# Fitting a minibinder to a polyhydroxyalkanoic acid system protein

The starting design is a three-helix minibinder of 64 residues: SEEEVKGQLAFVRFAIKVENGKNDPTEEEKRAYKRFYKKLSKILSPEEIKIFEQVSMVLVILFQ

Its target is a polyhydroxyalkanoic acid system protein from Sphingomonadaceae: MATPTIIEIPHNLGRDEARRRMAAGIGKLASHIPGGAATVTHSWPSQDQLSLTVTTMGVEVPCTVDAQDTRLRVTLQLPAMLGLMSGPIKAIVQKQGERLLLDKKPDQTA

A model of the two together, with the target as the first chain:
């Protein structure tokens, strides 16, 4: 059984805004998924937990994003044969998430 | 490593150019992307690299 890749990304948005950001991001994916390369399905097991599955090249990669008060926890379940990919994905998501979520203050009225 | 991190960042910026409507990465980003791709290809198949690209892109778009 493959060990999940857990990525914790600090943010200064607060839980409610983080949840809204995740919902907006889903809208972007549903509207702008690159044609044919991948399929993304999603569900909301709870208001603050988003479940995604990225399906590409015949492989499914489940992902869960938990919105918390000061961080997002991303749990990515890479198939074991893709274990070497775990470090690079974690590094990208951590660094870009920090840049996007800490370097932007909560929108002032929008 | 630092070089790996730079390549990973260039890879993500290149992959999300479509979402931003800007599709001209800098020449440094293009070179870093190619070097990172070559490193990945020594341990991942082209199909696995495509998976890496797609998962990374989805997660970064989600945070925008």
């Amino acid at each position: 059984m493959a060990t999940p890749t857990i990525i914790e990304i600090p943010h200064n948005l607060g839980r409610d805004e983080a949840r809204r950001r995740m919902a907006a991001g889903i809208g972007k994916l549903a509207s702008h998924i690159p044609g044919g390369a991948a399929t993304v399905t999603h569900s909301w097991p709870s208001q603050d937990q988003l479940s995604l599955t990225v399906t590409t090249m015949g492989v499914e990669v489940p992902c869960t994003v938990d919105a918390q008060d000061t961080r997002l926890r991303v749990t990515l379940q890479l198939p074991a044969m893709l274990g070497l990919m775990s470090g690079p994905i974690k590094a990208i998501v951590q660094k870009q998430g920090e840049r996007l979520l800490l370097d932007k203050k909560p929108d002032q009225t929008a | 490593s630092e070089e790996e991190v730079k390549g990973q960042l260039a890879f993500v910026r290149f992959a999300i150019k479509v979402e931003n409507g800007k599709n001209d990465p800098t020449e440094e980003e293009k070179r870093a992307y190619k070097r990172f791709y070559k490193k990945l290809s020594k341990i991942l198949s082209p199909e696995e690299i495509k998976i890496f690209e797609q998962v990374s892109m989805v997660l970064v778009i989600l945070f925008q």

The binder's third helix makes most of the interface, setting Ile51, Phe52, Val55, Val58, Leu59, Leu62 and Phe63 against largely hydrophobic target helices and strands. Its first helix lies beside target Ile92, Lys95 and Gln96. Every structure and outcome here comes from computational prediction, with nothing measured at the bench.

## Design 1

Problem: What follows from p.Val12Trp, p.Val58Phe and p.Leu62Gln in the binder?

Solution: Predicted binding weakens, so the parent sequence, our best so far, stays. No reliable pose emerges. Larger rings may crowd target Ile92 and Val40, while glutamine may suit the nonpolar surface around target Ile26 poorly.

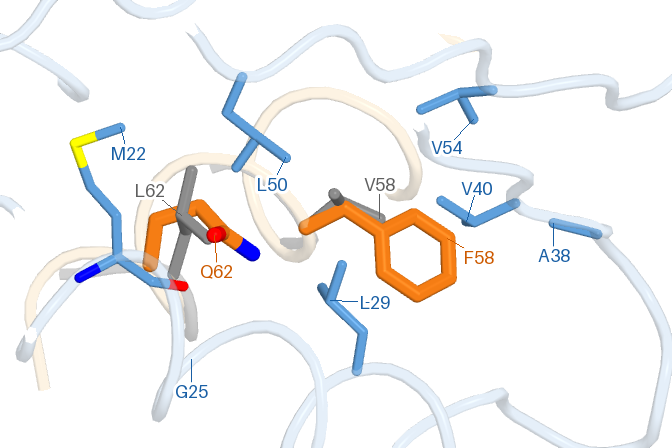
Substitutions p.Leu62Gln and p.Val58Phe near target Leu29, Val40 and Leu50, with old side chains gray, new ones orange and target residues blue. Each close-up shows one of several predicted models, with close polar atoms joined by dashes; a bond that most other predictions lack is treated as absent in the text.

## Design 2

Problem: How do p.Glu47Arg and p.Gln54Ala, both in helix 3, fare?

Solution: They are predicted to boost binding, and both enter the parent sequence. Arg47 adds a hydrogen bond to target Met57's backbone; Ala54 keeps target Thr56 but releases Ala38. Neither substitution can be credited alone.

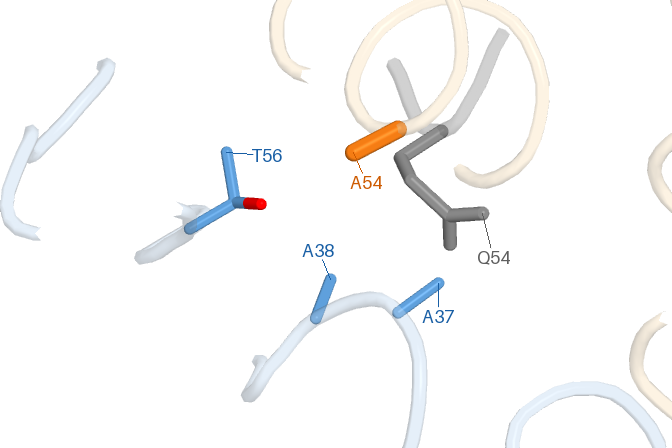
Substitution p.Gln54Ala beside target Ala37, Ala38 and Thr56.

## Design 3

Problem: What about p.Arg13Glu with p.Met57Val?

Solution: This design is predicted to bind more weakly. Glu13 forms a salt bridge with target Arg99, replacing a like-charge pairing, but the hydrogen bond to target Gln96 disappears. Binder residue 57 stops grazing target Ala37, and binder Glu19 loses hydrogen bonds. These losses may outweigh the bridge.

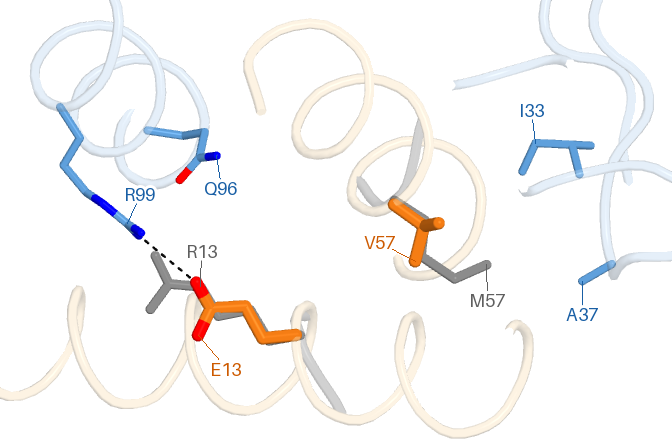
Substitutions p.Arg13Glu and p.Met57Val with target Ala37, Gln96 and Arg99.

## Design 4

Problem: Where do p.Leu9Ala and p.Ala54Tyr take us?

Solution: Toward weaker predicted binding. Tyr54 spreads across target Ala37, Ala38 and Thr56, but Ala9 no longer reaches target Lys95, perhaps loosening helix 1.

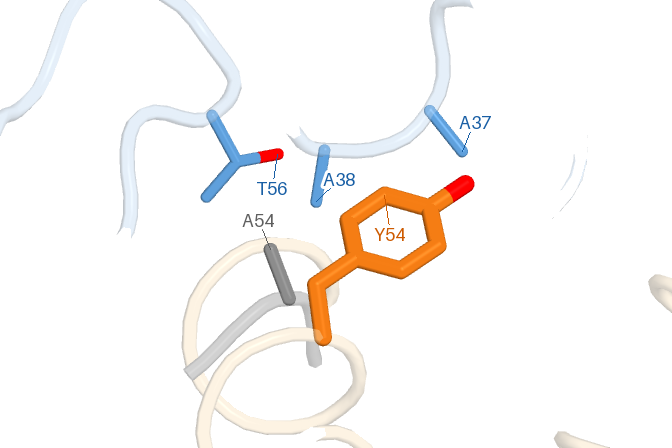
Substitution p.Ala54Tyr beside target Ala37, Ala38 and Thr56.

## Design 5

Problem: What happens with p.Leu9Glu and p.Phe52Met?

Solution: The pair is predicted to diminish binding. Met52 keeps target Met85 and Ile89 and adds Pro88. Glu9 shifts from target Lys95 to Gln96, while binder Val5, Val12 and Arg13 lose contacts, again suggesting a less settled first helix.

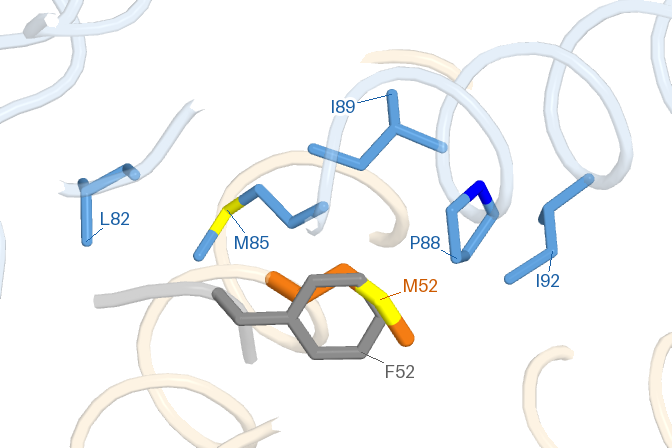
Substitution p.Phe52Met among target Met85, Pro88 and Ile89.

## Design 6

Problem: What would you expect from p.Ile16Lys and p.Leu62Gln?

Solution: Predicted binding is far weaker. Ile16 only brushes target His32, and Lys16 finds no lasting partner. Gln62 trades target Ile26 and Leu50 for Leu52; burying its polar amide among hydrocarbons is probably costly.

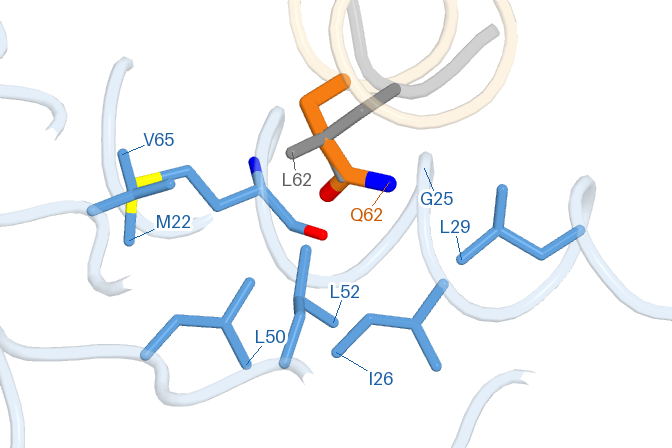
Substitution p.Leu62Gln among target Gly25, Ile26, Leu50 and Leu52.

## Design 7

Problem: How does the interface respond to p.Lys50Ser and p.Phe63Tyr?

Solution: Binding is predicted to diminish sharply, and the binder cannot be placed confidently. In the parent sequence, Lys50 rests on target Met57, and Phe63 nestles among target Ile9, Leu72, Val74 and Val93. That pocket may not accommodate a hydroxyl.

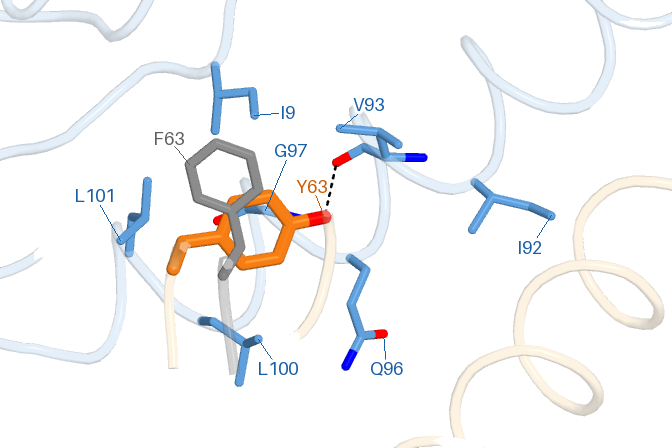
Substitution p.Phe63Tyr near target Ile9, Val93 and Leu100.

## Design 8

Problem: And p.Val5Leu together with p.Ile51Tyr?

Solution: The design is predicted to bind much more weakly. Both positions keep their partners, and Tyr51 adds target Met81. Nearby, binder Leu44, Arg47 and Glu48 lose contacts, possibly through crowding, though this hardly explains so large a drop.

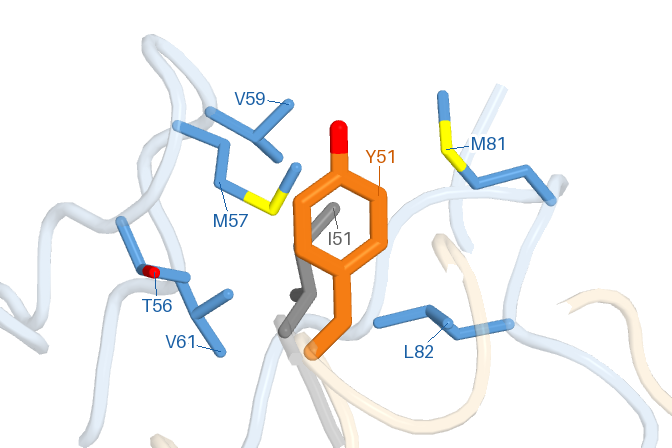
Substitution p.Ile51Tyr among target Met57, Met81 and Leu82.

## Design 9

Problem: What do the neighbouring p.Leu59Phe and p.Val60Tyr do?

Solution: They are predicted to boost binding, and both are carried forward. Phe59 retains target Leu76 and Val93 and extends to Cys63 and Val74. Tyr60, like valine, lies against target Gln96. Either ring could bury more surface; this comparison cannot separate them.

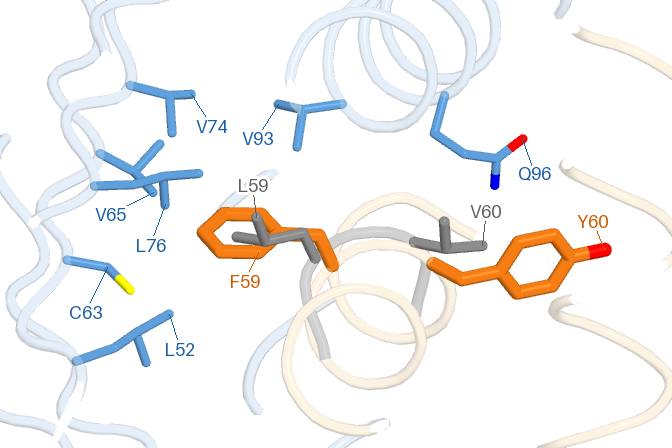
Substitutions p.Leu59Phe and p.Val60Tyr with target Cys63, Leu76, Val93 and Gln96.

## Design 10

Problem: Do p.Glu19Ala and p.Val55Ile change anything?

Solution: Yes, predicted binding diminishes. Ala19 still touches target Pro34, but residue 55 switches from target Val61 to Ile89, and binder Glu2 loses its salt bridge to target Lys95. Isoleucine's extra carbon may disturb the fit.

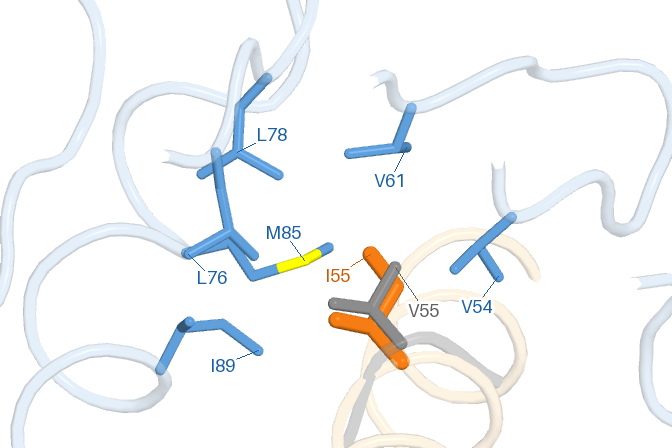
Substitution p.Val55Ile near target Val61, Leu76 and Ile89.

## Design 11

Problem: What comes of p.Phe36Gly, p.Glu48Gln and p.Leu62His?

Solution: A large fall in predicted binding. Gln48 and His62 gain hydrogen bonds to the backbones of target Met81 and Met22, respectively, but His62 leaves target Ile26 and Leu50. Lost hydrophobic packing plausibly dominates, and Gly36 may destabilize helix 2.

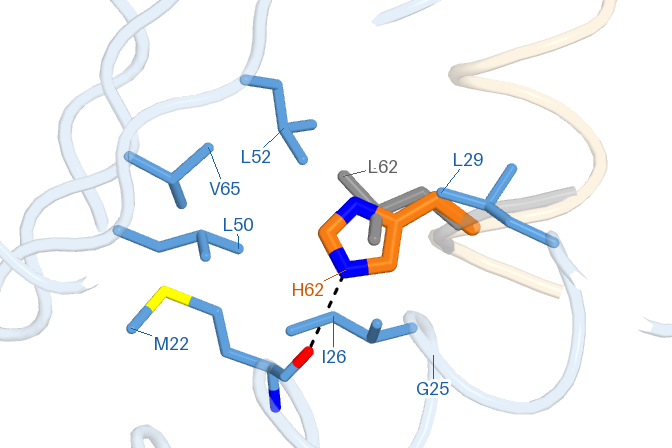
Substitution p.Leu62His among target Met22, Ile26 and Leu50.

## Design 12

Problem: What if p.Arg47Glu, p.Ala54Gln and p.Phe59Leu restore three starting residues?

Solution: The result is predicted to bind more tightly and becomes the parent sequence. Gln54 regains target Ala38, and helix 1 contacts rearrange. Yet Glu47 forfeits the hydrogen bond to target Met57, and Leu59 withdraws from target Cys63 and Val74. The contacts offer no clear explanation.

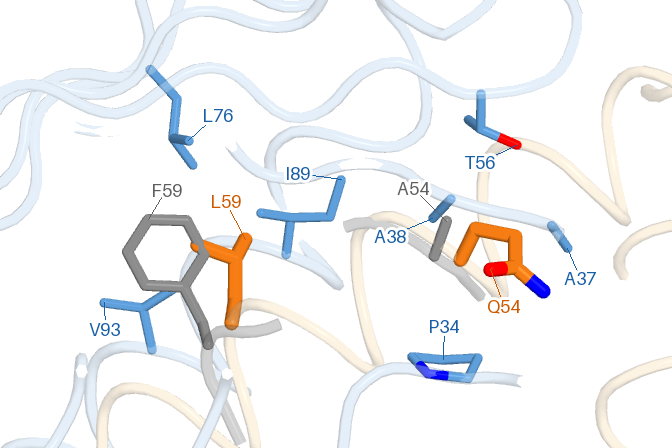
Substitutions p.Phe59Leu and p.Ala54Gln with target Ala38, Thr56, Leu76 and Val93.

## Design 13

Problem: How does p.Leu59Phe fare alongside p.Phe63Pro?

Solution: Together they are predicted to diminish binding greatly. Phe59 adds target Cys63, but Pro63 loses target Leu72, Val74, Val93 and Gly97. Proline, short and lacking a backbone amide hydrogen, probably underfills the pocket and distorts the helix end.

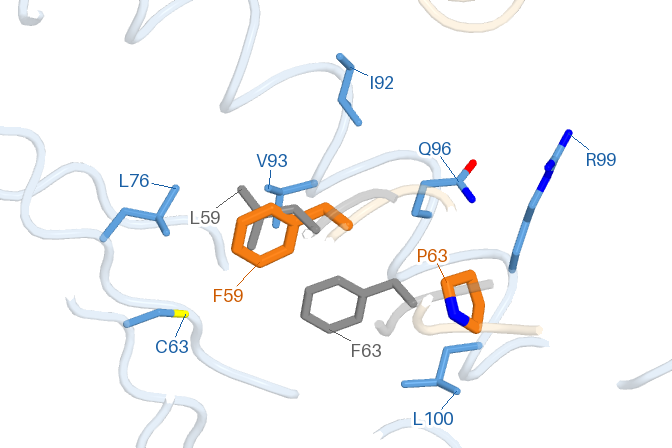
Substitutions p.Phe63Pro and p.Leu59Phe with target Cys63, Val93 and Leu100.

## Design 14

Problem: What if p.Phe63Pro comes with p.Glu47Arg instead?

Solution: Much weaker binding is again predicted. Arg47 recovers its hydrogen bond to target Met57, while Pro63 retains only target Leu100. Proline, shared with the previous design, is the likelier cause.

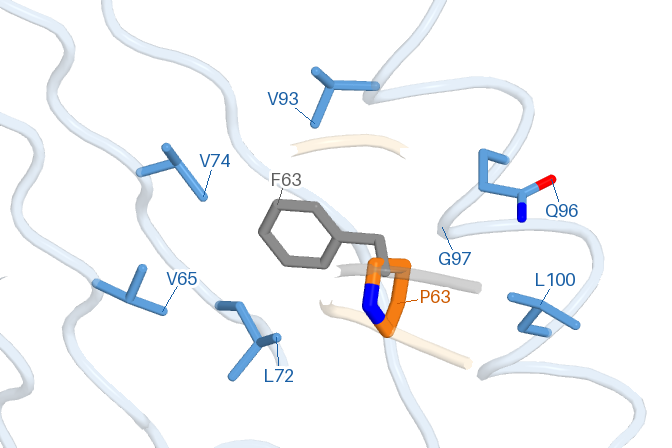
Substitution p.Phe63Pro near target Leu72, Val74 and Leu100.

## Design 15

Problem: What is the effect of p.Gln8Trp, p.Ile61Tyr and p.Phe63Met?

Solution: Predicted binding drops steeply, leaving no dependable pose to inspect. In the parent sequence, Gln8 meets target Pro88, and Ile61 meets target Lys28, Leu29 and His32. Added bulk there, or losing the Phe63 ring, could be responsible.

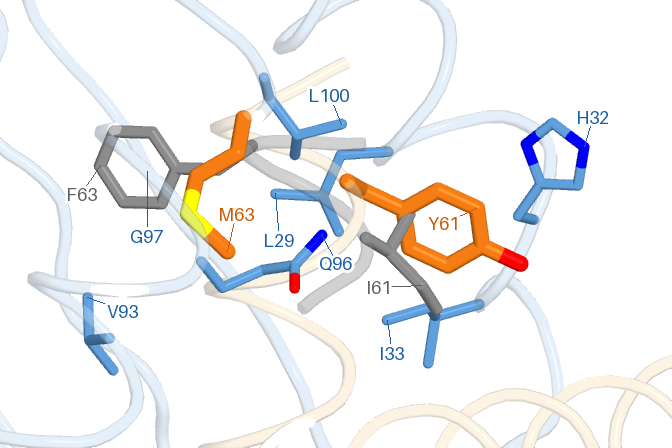
Substitutions p.Phe63Met and p.Ile61Tyr with target Leu29, His32 and Val93.

## Design 16

Problem: How would you judge p.Val12Leu, p.Tyr60His and p.Phe63Tyr?

Solution: This design is predicted to bind far more weakly, and its placement is uncertain. The replaced Val12 and Tyr60 both touch target Ile92. Disturbing that patch may contribute, as may a hydroxyl in the hydrophobic pocket.

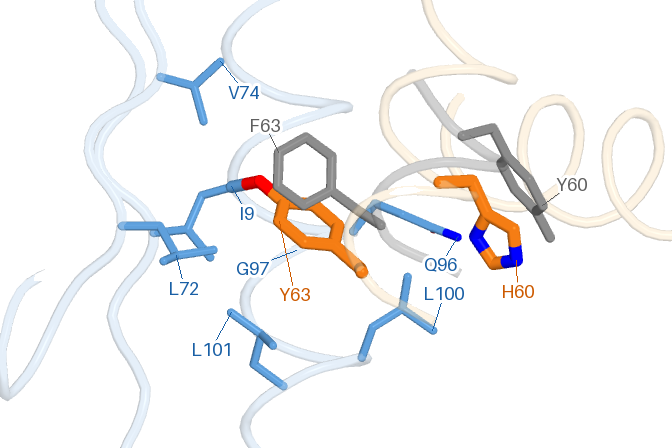
Substitutions p.Phe63Tyr and p.Tyr60His with target Leu72, Gln96 and Leu100.

## What the predictions favor

The best sequence overall is design 12: SEEEVKGQLAFVRFAIKVENGKNDPTEEEKRAYKRFYKKLSKILSPEEIKIFEQVSMVLYILFQ

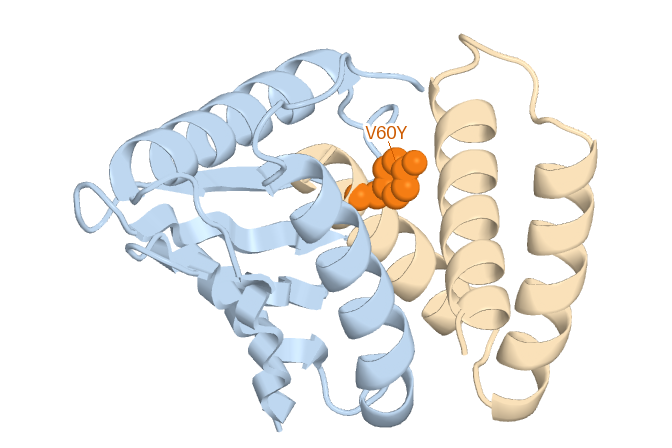
The final complex, target pale blue and binder pale orange, with the p.Val60Tyr side chain as orange spheres.

Only p.Val60Tyr separates this design from the start, so that substitution accounts for its far tighter predicted binding. Tyr60 touches target Ile92 as well as Gln96, suggesting that a broad ring covers this helix face better than valine.

The predictions favor a hydrophobic third helix on the binder: tyrosine at 60, leucine at 62 against target Ile26 and Leu29, and phenylalanine at 63 among target Leu72, Val74 and Val93. They also lean toward keeping the binder's aliphatic Leu9, Ile51, Val55 and Val58. Although these lessons come from combined substitutions, the predictions disfavor polar residues at 62, proline or tyrosine at 63, and bulky rings at 51 or 58. Added hydrogen bonds do not appear to repay lost hydrophobic packing.